Editing a minibinder against a bacterial MSMEG_4193 family putative phosphomutase

Target sequence: MTHILLVRHAENEFVKTGKLAGWLPDVHLNDAGKAQAEALGKRLADTSIKHLYASPLERTMETAEAIRQHHPALEIRQNSAIGEVRYGDWEGQKIADLTRRKMWHVIQEYPSRASFPNGETMREAQMRIADEIERLALLHPRDLVVIVSHADLIKMVLAHYLGMHLDNFQRIVVSPASISSLMLGYGRPYVATMNDVAHIAQMEREHKKAEAAAQQTESTPTEPTPTNEAAR

Starting binder: SEDFEELFEFAKNFIKLHARPAPGESLEEFFERFMAQMRRMFRDDPAQSALLSGDSPESRELRRRLREAIRRRFG

Backbone model:
């Protein structure tokens, strides 16, 4: 049985721009995303990862590197079949402008009927990643395989293996640097976890603890030496 | 065997990533629940199913090793 971890890339720079990144080059992790990727890498450090695949985009490759650095014998294998939805002409446009288009409502409510001009359909995107996951499961029987991909692709994979209609895939939440898992063997597939962010929650608790300790240290008044400075 | 080593490695990763005792569950109760889940997941793999469900020396060793791994992690 192949043990597959579906990892969403960590937070990226395009959060501030409000633009649809798609396949645009030079979209990197932001500072929050780098911290998320580091926490993810630490969480997976004590696992027996045999294969590490990533979408070829910078944000997915940078997230995969945070995992790989704890597994020095692994190589990151780029794989375009697990890449972002090709949004075509919509790439680089402001989300606020896109939400006003009639096609936006079709994509939100009936994604199985949607296409992106000079891009792909959601049906094509779901099929290509599902087919690739099946291929990788056959290639790597009984191995732990990590796949670093994108939110909509991971949602569509989970919908596929749960028997959920594609039109409902947005009901699944997939957070930055989250882990979702599949078990694929001879028979029925299993979804073991969805949107696991325990490492992010732990990182945030540790950060709050460090802030409280630093604030307590800064808030402790240094008692002035009152007699030495009384001549002032 | 290779089947033993691969199944033990899978089970260890699964424990690390996906499994923990419920509040108030003893480690032996957790072990039995975990083994039941493993048997369900592997029911369609004859070699792995035989290791998980059988009473061979290898099957007994697998259970012994997995109990030890659970105690080490959660004990």

All structures and effects described here are predictions from a structural model, and none was verified by measurement.

Design 1. The starting binder served as the parent, and its first helix took two edits, Glu6 to Ala and Phe14 to Arg. Glu6 had formed a salt bridge with target Arg142, and Phe14 had rested against target Met183. As a result of the edits, predicted affinity fell sharply. The model could not place the binder reliably. Putting a charge against a hydrophobic methionine may have been costly, though the loss of the salt bridge could also have contributed.

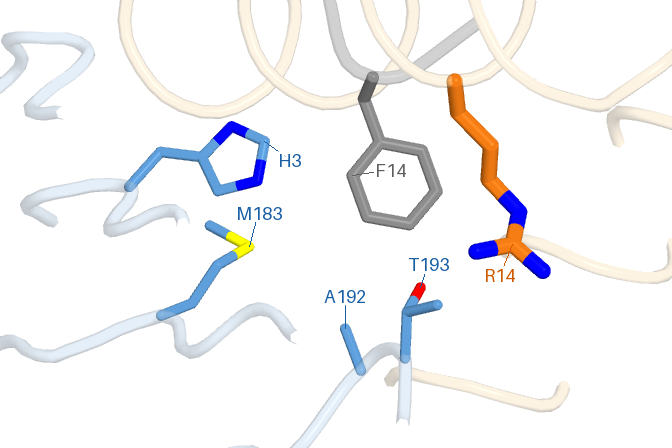
Phe14 to Arg near target His3, Met183, Ala192 and Thr193, with the old side chain in gray, the new one in orange and target residues in blue. The close-ups each come from a single predicted structure, whose polar contacts are dashed; some don't hold up in repeat predictions, and the text doesn't count them.

Design 2. The edits were Met41 to Trp in the binder's second helix and Gln48 to Glu in its third. Met41 had lain against target Tyr190, while Gln48 only grazed target Arg142. With these edits, the complex was predicted to be about as stable as before, and the parent was kept. Trp41 reached target Met183 as well as Tyr190. Glu48 formed a salt bridge with target Arg142, but binder Asp45 lost its own, so one acid may simply have displaced another.

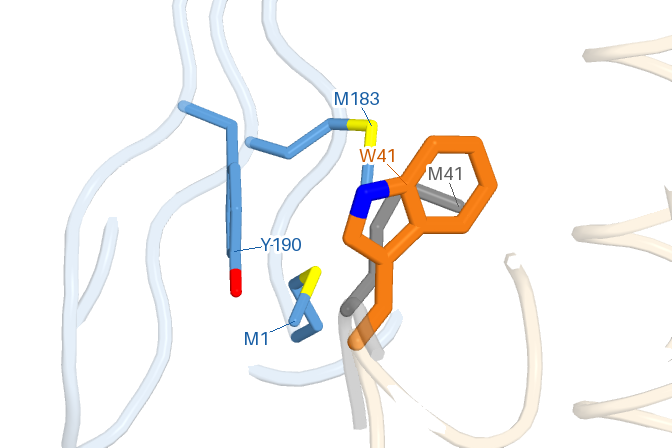
Met41 to Trp, shown with target Met1, Met183 and Tyr190.

Design 3. Leu17 was changed to His and His18 to Tyr, both in the first helix. Leu17 had touched target Leu5 and Thr47. His18 had hydrogen-bonded to target His3 and lain against target Ala192 and Thr193. In the modelled complex, the pair was a strongly affinity-reducing change and was dropped. No dependable binding mode emerged. A polar ring probably suited the hydrophobic spot beside target Leu5 poorly, and tyrosine may have been too large to preserve the hydrogen bond.

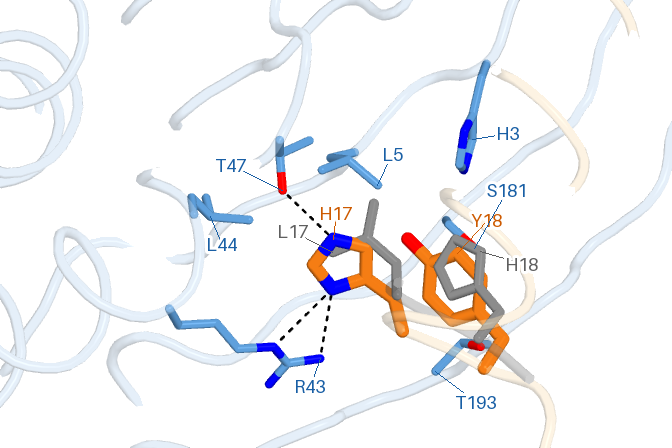
Leu17 to His and His18 to Tyr, with target His3, Leu5, Arg43, Leu44, Thr47, Ser181 and Thr193.

Design 4. This design combined Glu6 to Leu, Leu17 to His and Met41 to Arg. The old residues had contacted, respectively, target Arg142, the target's Leu5 and Thr47, and target Tyr190. Our model estimated that the edits greatly diminished binding, so the parent stood. The binder's position was too uncertain to read contacts from. Each edit was a plausible cause, since one removed a salt bridge and the others put polar or charged groups where hydrophobic side chains had been.

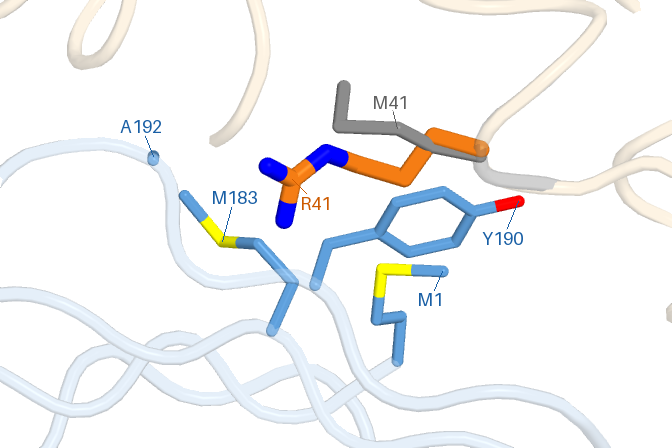
Met41 to Arg, overlaid on the parent's pose, with target Met1, Met183, Tyr190 and Ala192.

Design 5. Glu9 became Gln and Leu17 became Tyr. In the parent's first helix, Glu9 had hydrogen-bonded to target Ser48, and Leu17 had sat against target Leu5 and Thr47. The computed expectation was that these edits would weaken binding severely, and neither was kept. The model settled on no trustworthy arrangement. Glutamine can still form hydrogen bonds, so I suspected the bulky tyrosine more, although the pairing left this open.

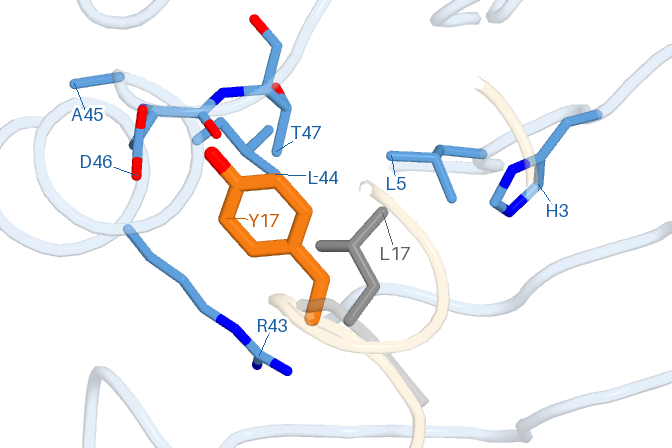
Leu17 to Tyr, superimposed on the parent's pose, with target His3, Leu5 and Arg43 through Thr47.

Design 6. The edits were Phe14 to Leu and Leu17 to Glu. The old side chains, about a helical turn apart, had touched the target's strands, Phe14 at Met183 and Leu17 at Leu5. As a result of the edits, modelled affinity dropped steeply, and the parent was retained. The complex could not be predicted with confidence. Burying a carboxylate beside a leucine is usually expensive, and the smaller residue at binder position 14 may have covered less of the target.

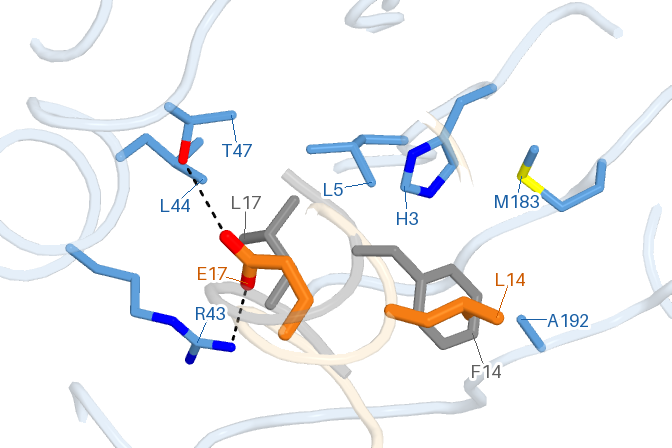
Phe14 to Leu and Leu17 to Glu, with target His3, Leu5, Arg43, Leu44, Thr47, Met183 and Ala192.

Design 7. The first helix received Glu6 to Val, Phe10 to Tyr and Leu17 to Tyr. Glu6 had paired with target Arg142, Phe10 had nestled against target Met1, His3 and Met183, and Leu17 had met target Leu5 and Thr47. With these edits, the complex was expected to be far less stable, and they were discarded. No reliable placement was found. Tyr17 was shared with design 5, but valine's low helix propensity or the added hydroxyl at binder position 10 could also have mattered.

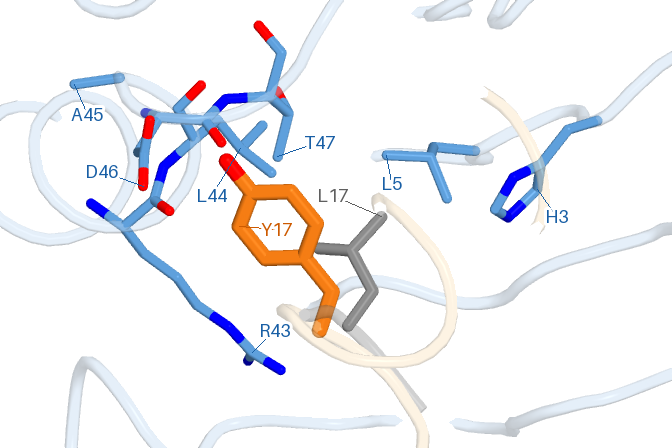
Leu17 to Tyr, laid over the parent's pose, with target His3, Leu5 and Arg43 through Thr47.

Design 8. Phe30 was changed to Leu in the second helix and Gln48 to Ala in the third. Phe30 had made no lasting contact with the target, and Gln48 had only brushed target Arg142. In the modelled complex, this was an affinity-enhancing change, and the design became the parent. Neither new residue added a contact. Elsewhere, binder Leu17 reached target Leu144, and binder Arg20 formed a salt bridge with target Asp196 while also approaching the like-charged target Arg43. The binder may have settled a little differently, but the contacts at the edited sites did not explain the gain.

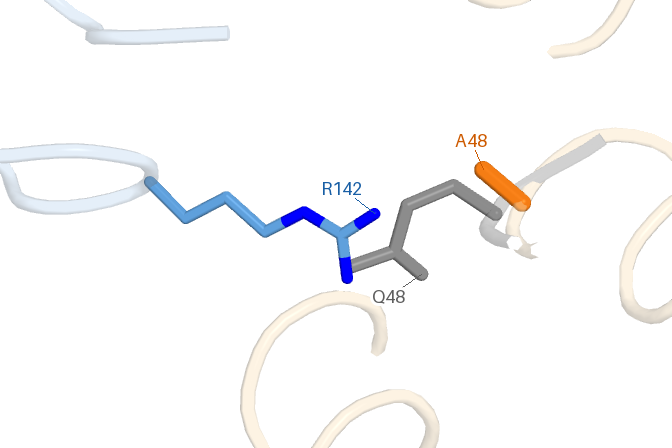
Gln48 to Ala, shown with target Arg142.

Design 9. The new parent received Lys16 to Glu and Leu17 to Ile. Lys16 had held target Asp46 through a salt bridge and a hydrogen bond to its backbone. Leu17 had touched target Leu5, Thr47 and Leu144. Our model estimated that the edits diminished binding drastically, and they were not carried forward. It offered no credible docking of the binder. The charge reversal probably set one acid against another, and isoleucine, which branches closer to the backbone, may not have reproduced leucine's fit.

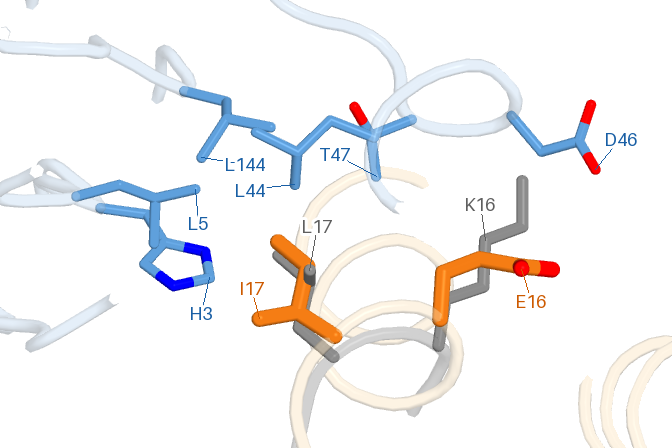
Lys16 to Glu and Leu17 to Ile, with target His3, Leu5, Leu44, Asp46, Thr47 and Leu144.

Design 10. The edits were Glu6 to Ser in the first helix and Ser59 to Ala in the fourth. Glu6 had been salt-bridged to target Arg142, whereas Ser59 had no persistent target contact. The prediction was that these edits strengthened binding, and this design became the parent. Ser6 stayed against target Arg142 and hydrogen-bonded to it, so a charge at this position appeared dispensable, perhaps because binder Asp3 and Asp45 also paired with that arginine. Ala59 remained off the interface and may have steadied its helix. Neither edit could be credited separately.

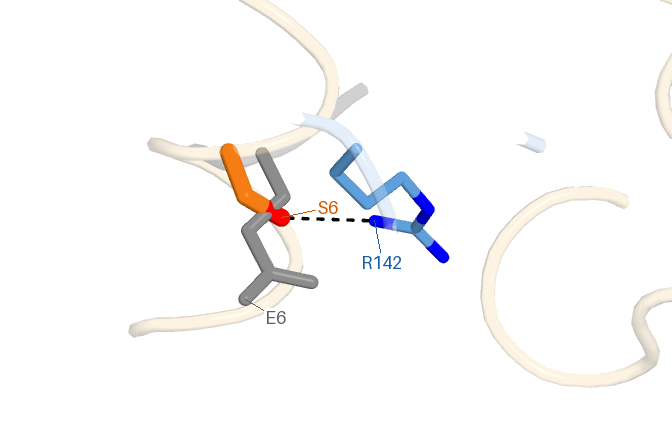
Glu6 to Ser, shown with target Arg142.

Design 11. This design combined Phe8 to Leu, His18 to Asp and Met41 to Phe. Phe8 had not engaged the target, His18 had hydrogen-bonded to target His3 beside Ala192 and Thr193, and Met41 had touched target Tyr190. As a result of the edits, predicted affinity increased, and all were carried into a new parent. Asp18 hydrogen-bonded to target His3, Ser181 and Thr193, while Phe41 spread across target Met1, Met183 and Tyr190. Leu8 stayed clear of the target. Binder Glu9 traded its hydrogen bond to target Ser48 for a salt bridge with target Lys50, binder Leu17 reached target His3, and binder Asp3 lost a backbone hydrogen bond with target Arg142. A short carboxylate among hydrogen-bond donors and a ring on a hydrophobic patch were both plausible gains. The ring alone may not have sufficed, given the neutral result with Trp41 in design 2.

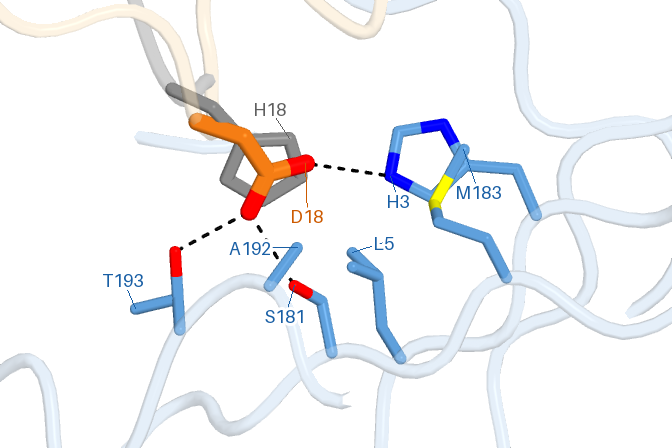
His18 to Asp, with target His3, Leu5, Ser181, Met183, Ala192 and Thr193.

Design 12. Leu17 became Tyr, and Gln37 in the second helix became Phe. Leu17 had been surrounded by target His3, Leu5, Thr47 and Leu144, while Gln37 had just skimmed target Tyr190. With these edits, the complex was predicted to be much less stable, so the parent stayed. Tyr17 formed hydrogen bonds with target Thr47 and Thr193 and touched target Leu44, but left target His3, Leu5 and Leu144. Phe37 lay against target Met183 and Tyr190. Binder Asn13 lost its hold on target Ser48 and Leu144, and binder Phe10 lost target Met1. The larger ring at position 17 had probably shifted the first helix, at a cost the new contacts did not repay.

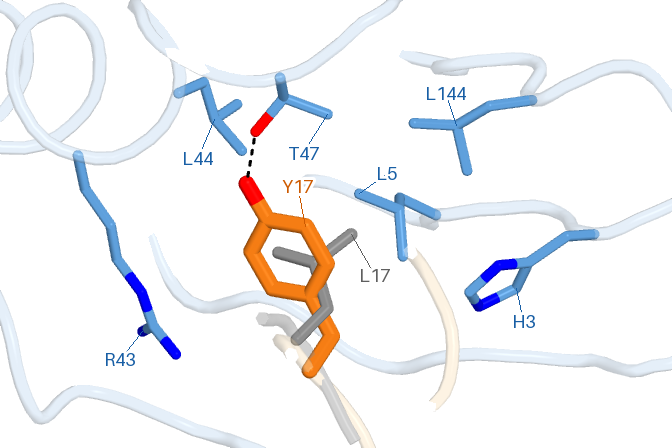
Leu17 to Tyr, with target His3, Leu5, Arg43, Leu44, Thr47 and Leu144.

Design 13. The edits were Phe14 to Leu and, in the loop after the second helix, Asp45 to Asn. Phe14 had rested on target His3 and Met183, and Asp45 had formed a salt bridge with target Arg142. In the model, the pair was a strongly affinity-reducing change and was set aside. The binder's placement became unreliable. Both edits were conservative, yet one removed a flat aromatic surface and the other a charge, and either loss could have been responsible.

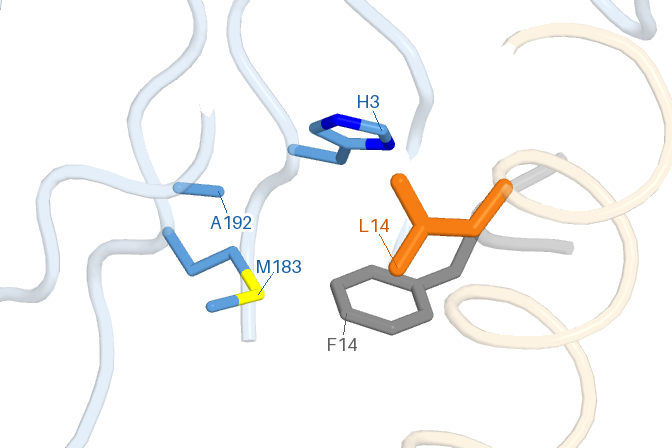
Phe14 to Leu, with target His3, Met183 and Ala192.

Design 14. Glu9 was changed to Gln and Leu17 to Phe. Glu9 had lain against target Ser48 and paired with target Lys50, and Leu17 had contacted target His3, Leu5, Thr47 and Leu144. Our model estimated that the edits diminished binding, though less severely than the other designs edited at position 17, and the parent was kept. Gln9 still touched target Ser48 but lost the salt bridge. Phe17 retained target His3, Leu5 and Thr47, lost Leu144, and gained Leu44 and a backbone hydrogen bond to Thr193. Binder Asn13 lost its bond to the backbone of target Ser48, and binder Lys16 moved its hydrogen bonding from target Asp46 to target Arg43 and Thr47. As in design 12, a ring seemed to have nudged the helix out of position.

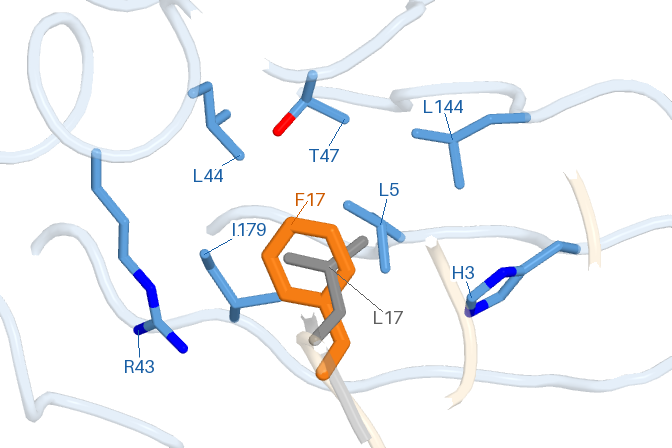
Leu17 to Phe, with target His3, Leu5, Arg43, Leu44, Thr47, Leu144 and Ile179.

Design 15. The edits were Asp3 to Ile in the first helix and Phe42 to Arg in the second. Asp3 had been salt-bridged to target Arg142, and Phe42 had leaned on target Met1 and Arg142. The edits were expected to weaken binding greatly and were not adopted. Ile3 made no stable contact, and Arg42 only grazed target Met1. Target Arg142 also lost its interactions with binder Ser6, Phe10 and Asp45. Removing an acid and adding a positive charge nearby probably disrupted the whole cluster around that arginine.

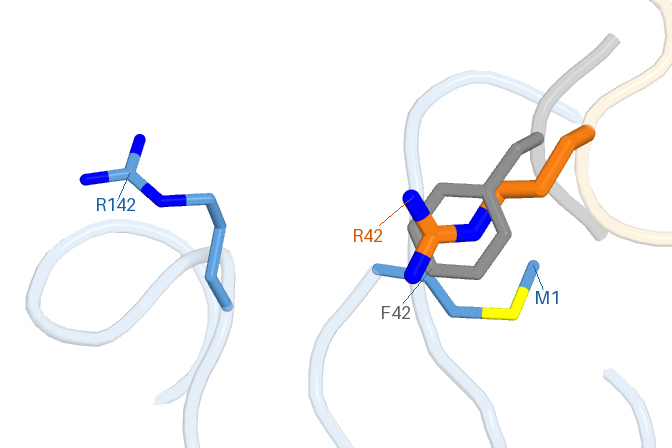
Phe42 to Arg, shown with target Met1 and Arg142.

Design 11 was the best overall, with a confidently modelled interface and far better predicted binding than the start. It carried Glu6 to Ser, Phe8 to Leu, His18 to Asp, Phe30 to Leu, Met41 to Phe, Gln48 to Ala and Ser59 to Ala.

Final binder: SEDFESLLEFAKNFIKLDARPAPGESLEELFERFMAQMRRFFRDDPAASALLSGDSPEARELRRRLREAIRRRFG

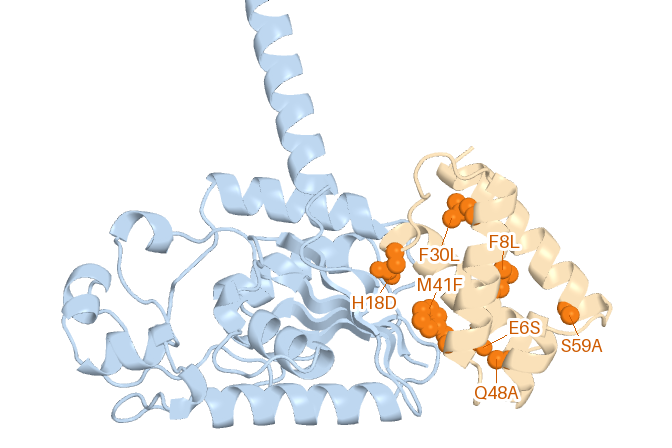
The whole final complex, with the target in pale blue, the binder in pale orange and the side chains that differ from the start as orange spheres.

The predictions favored a hydrophobic center, with binder Phe10, Phe14, Phe41 and Phe42 covering the patch formed by target Met1, His3, Met183 and Tyr190, and binder Leu17 seated by target Leu5, Thr47 and Leu144. Around it they favored polar partners: binder Asp18 for target His3, Ser181 and Thr193, and binder Asn13 for the backbone of target Ser48. Binder Glu9, Lys16 and Arg20 supplied opposite charges for target Lys50, Asp46 and Asp196, respectively, and binder Asp3, Ser6 and Asp45 gathered around target Arg142.

The predictions disfavored designs that replaced binder Leu17 with His, Tyr, Glu, Ile or Phe, shrank Phe14, put arginine at binder position 14, 41 or 42, reversed the charge of Lys16, or removed Asp3 or Asp45. Because no edit was tested alone, these preferences remained inferences, best supported at Leu17.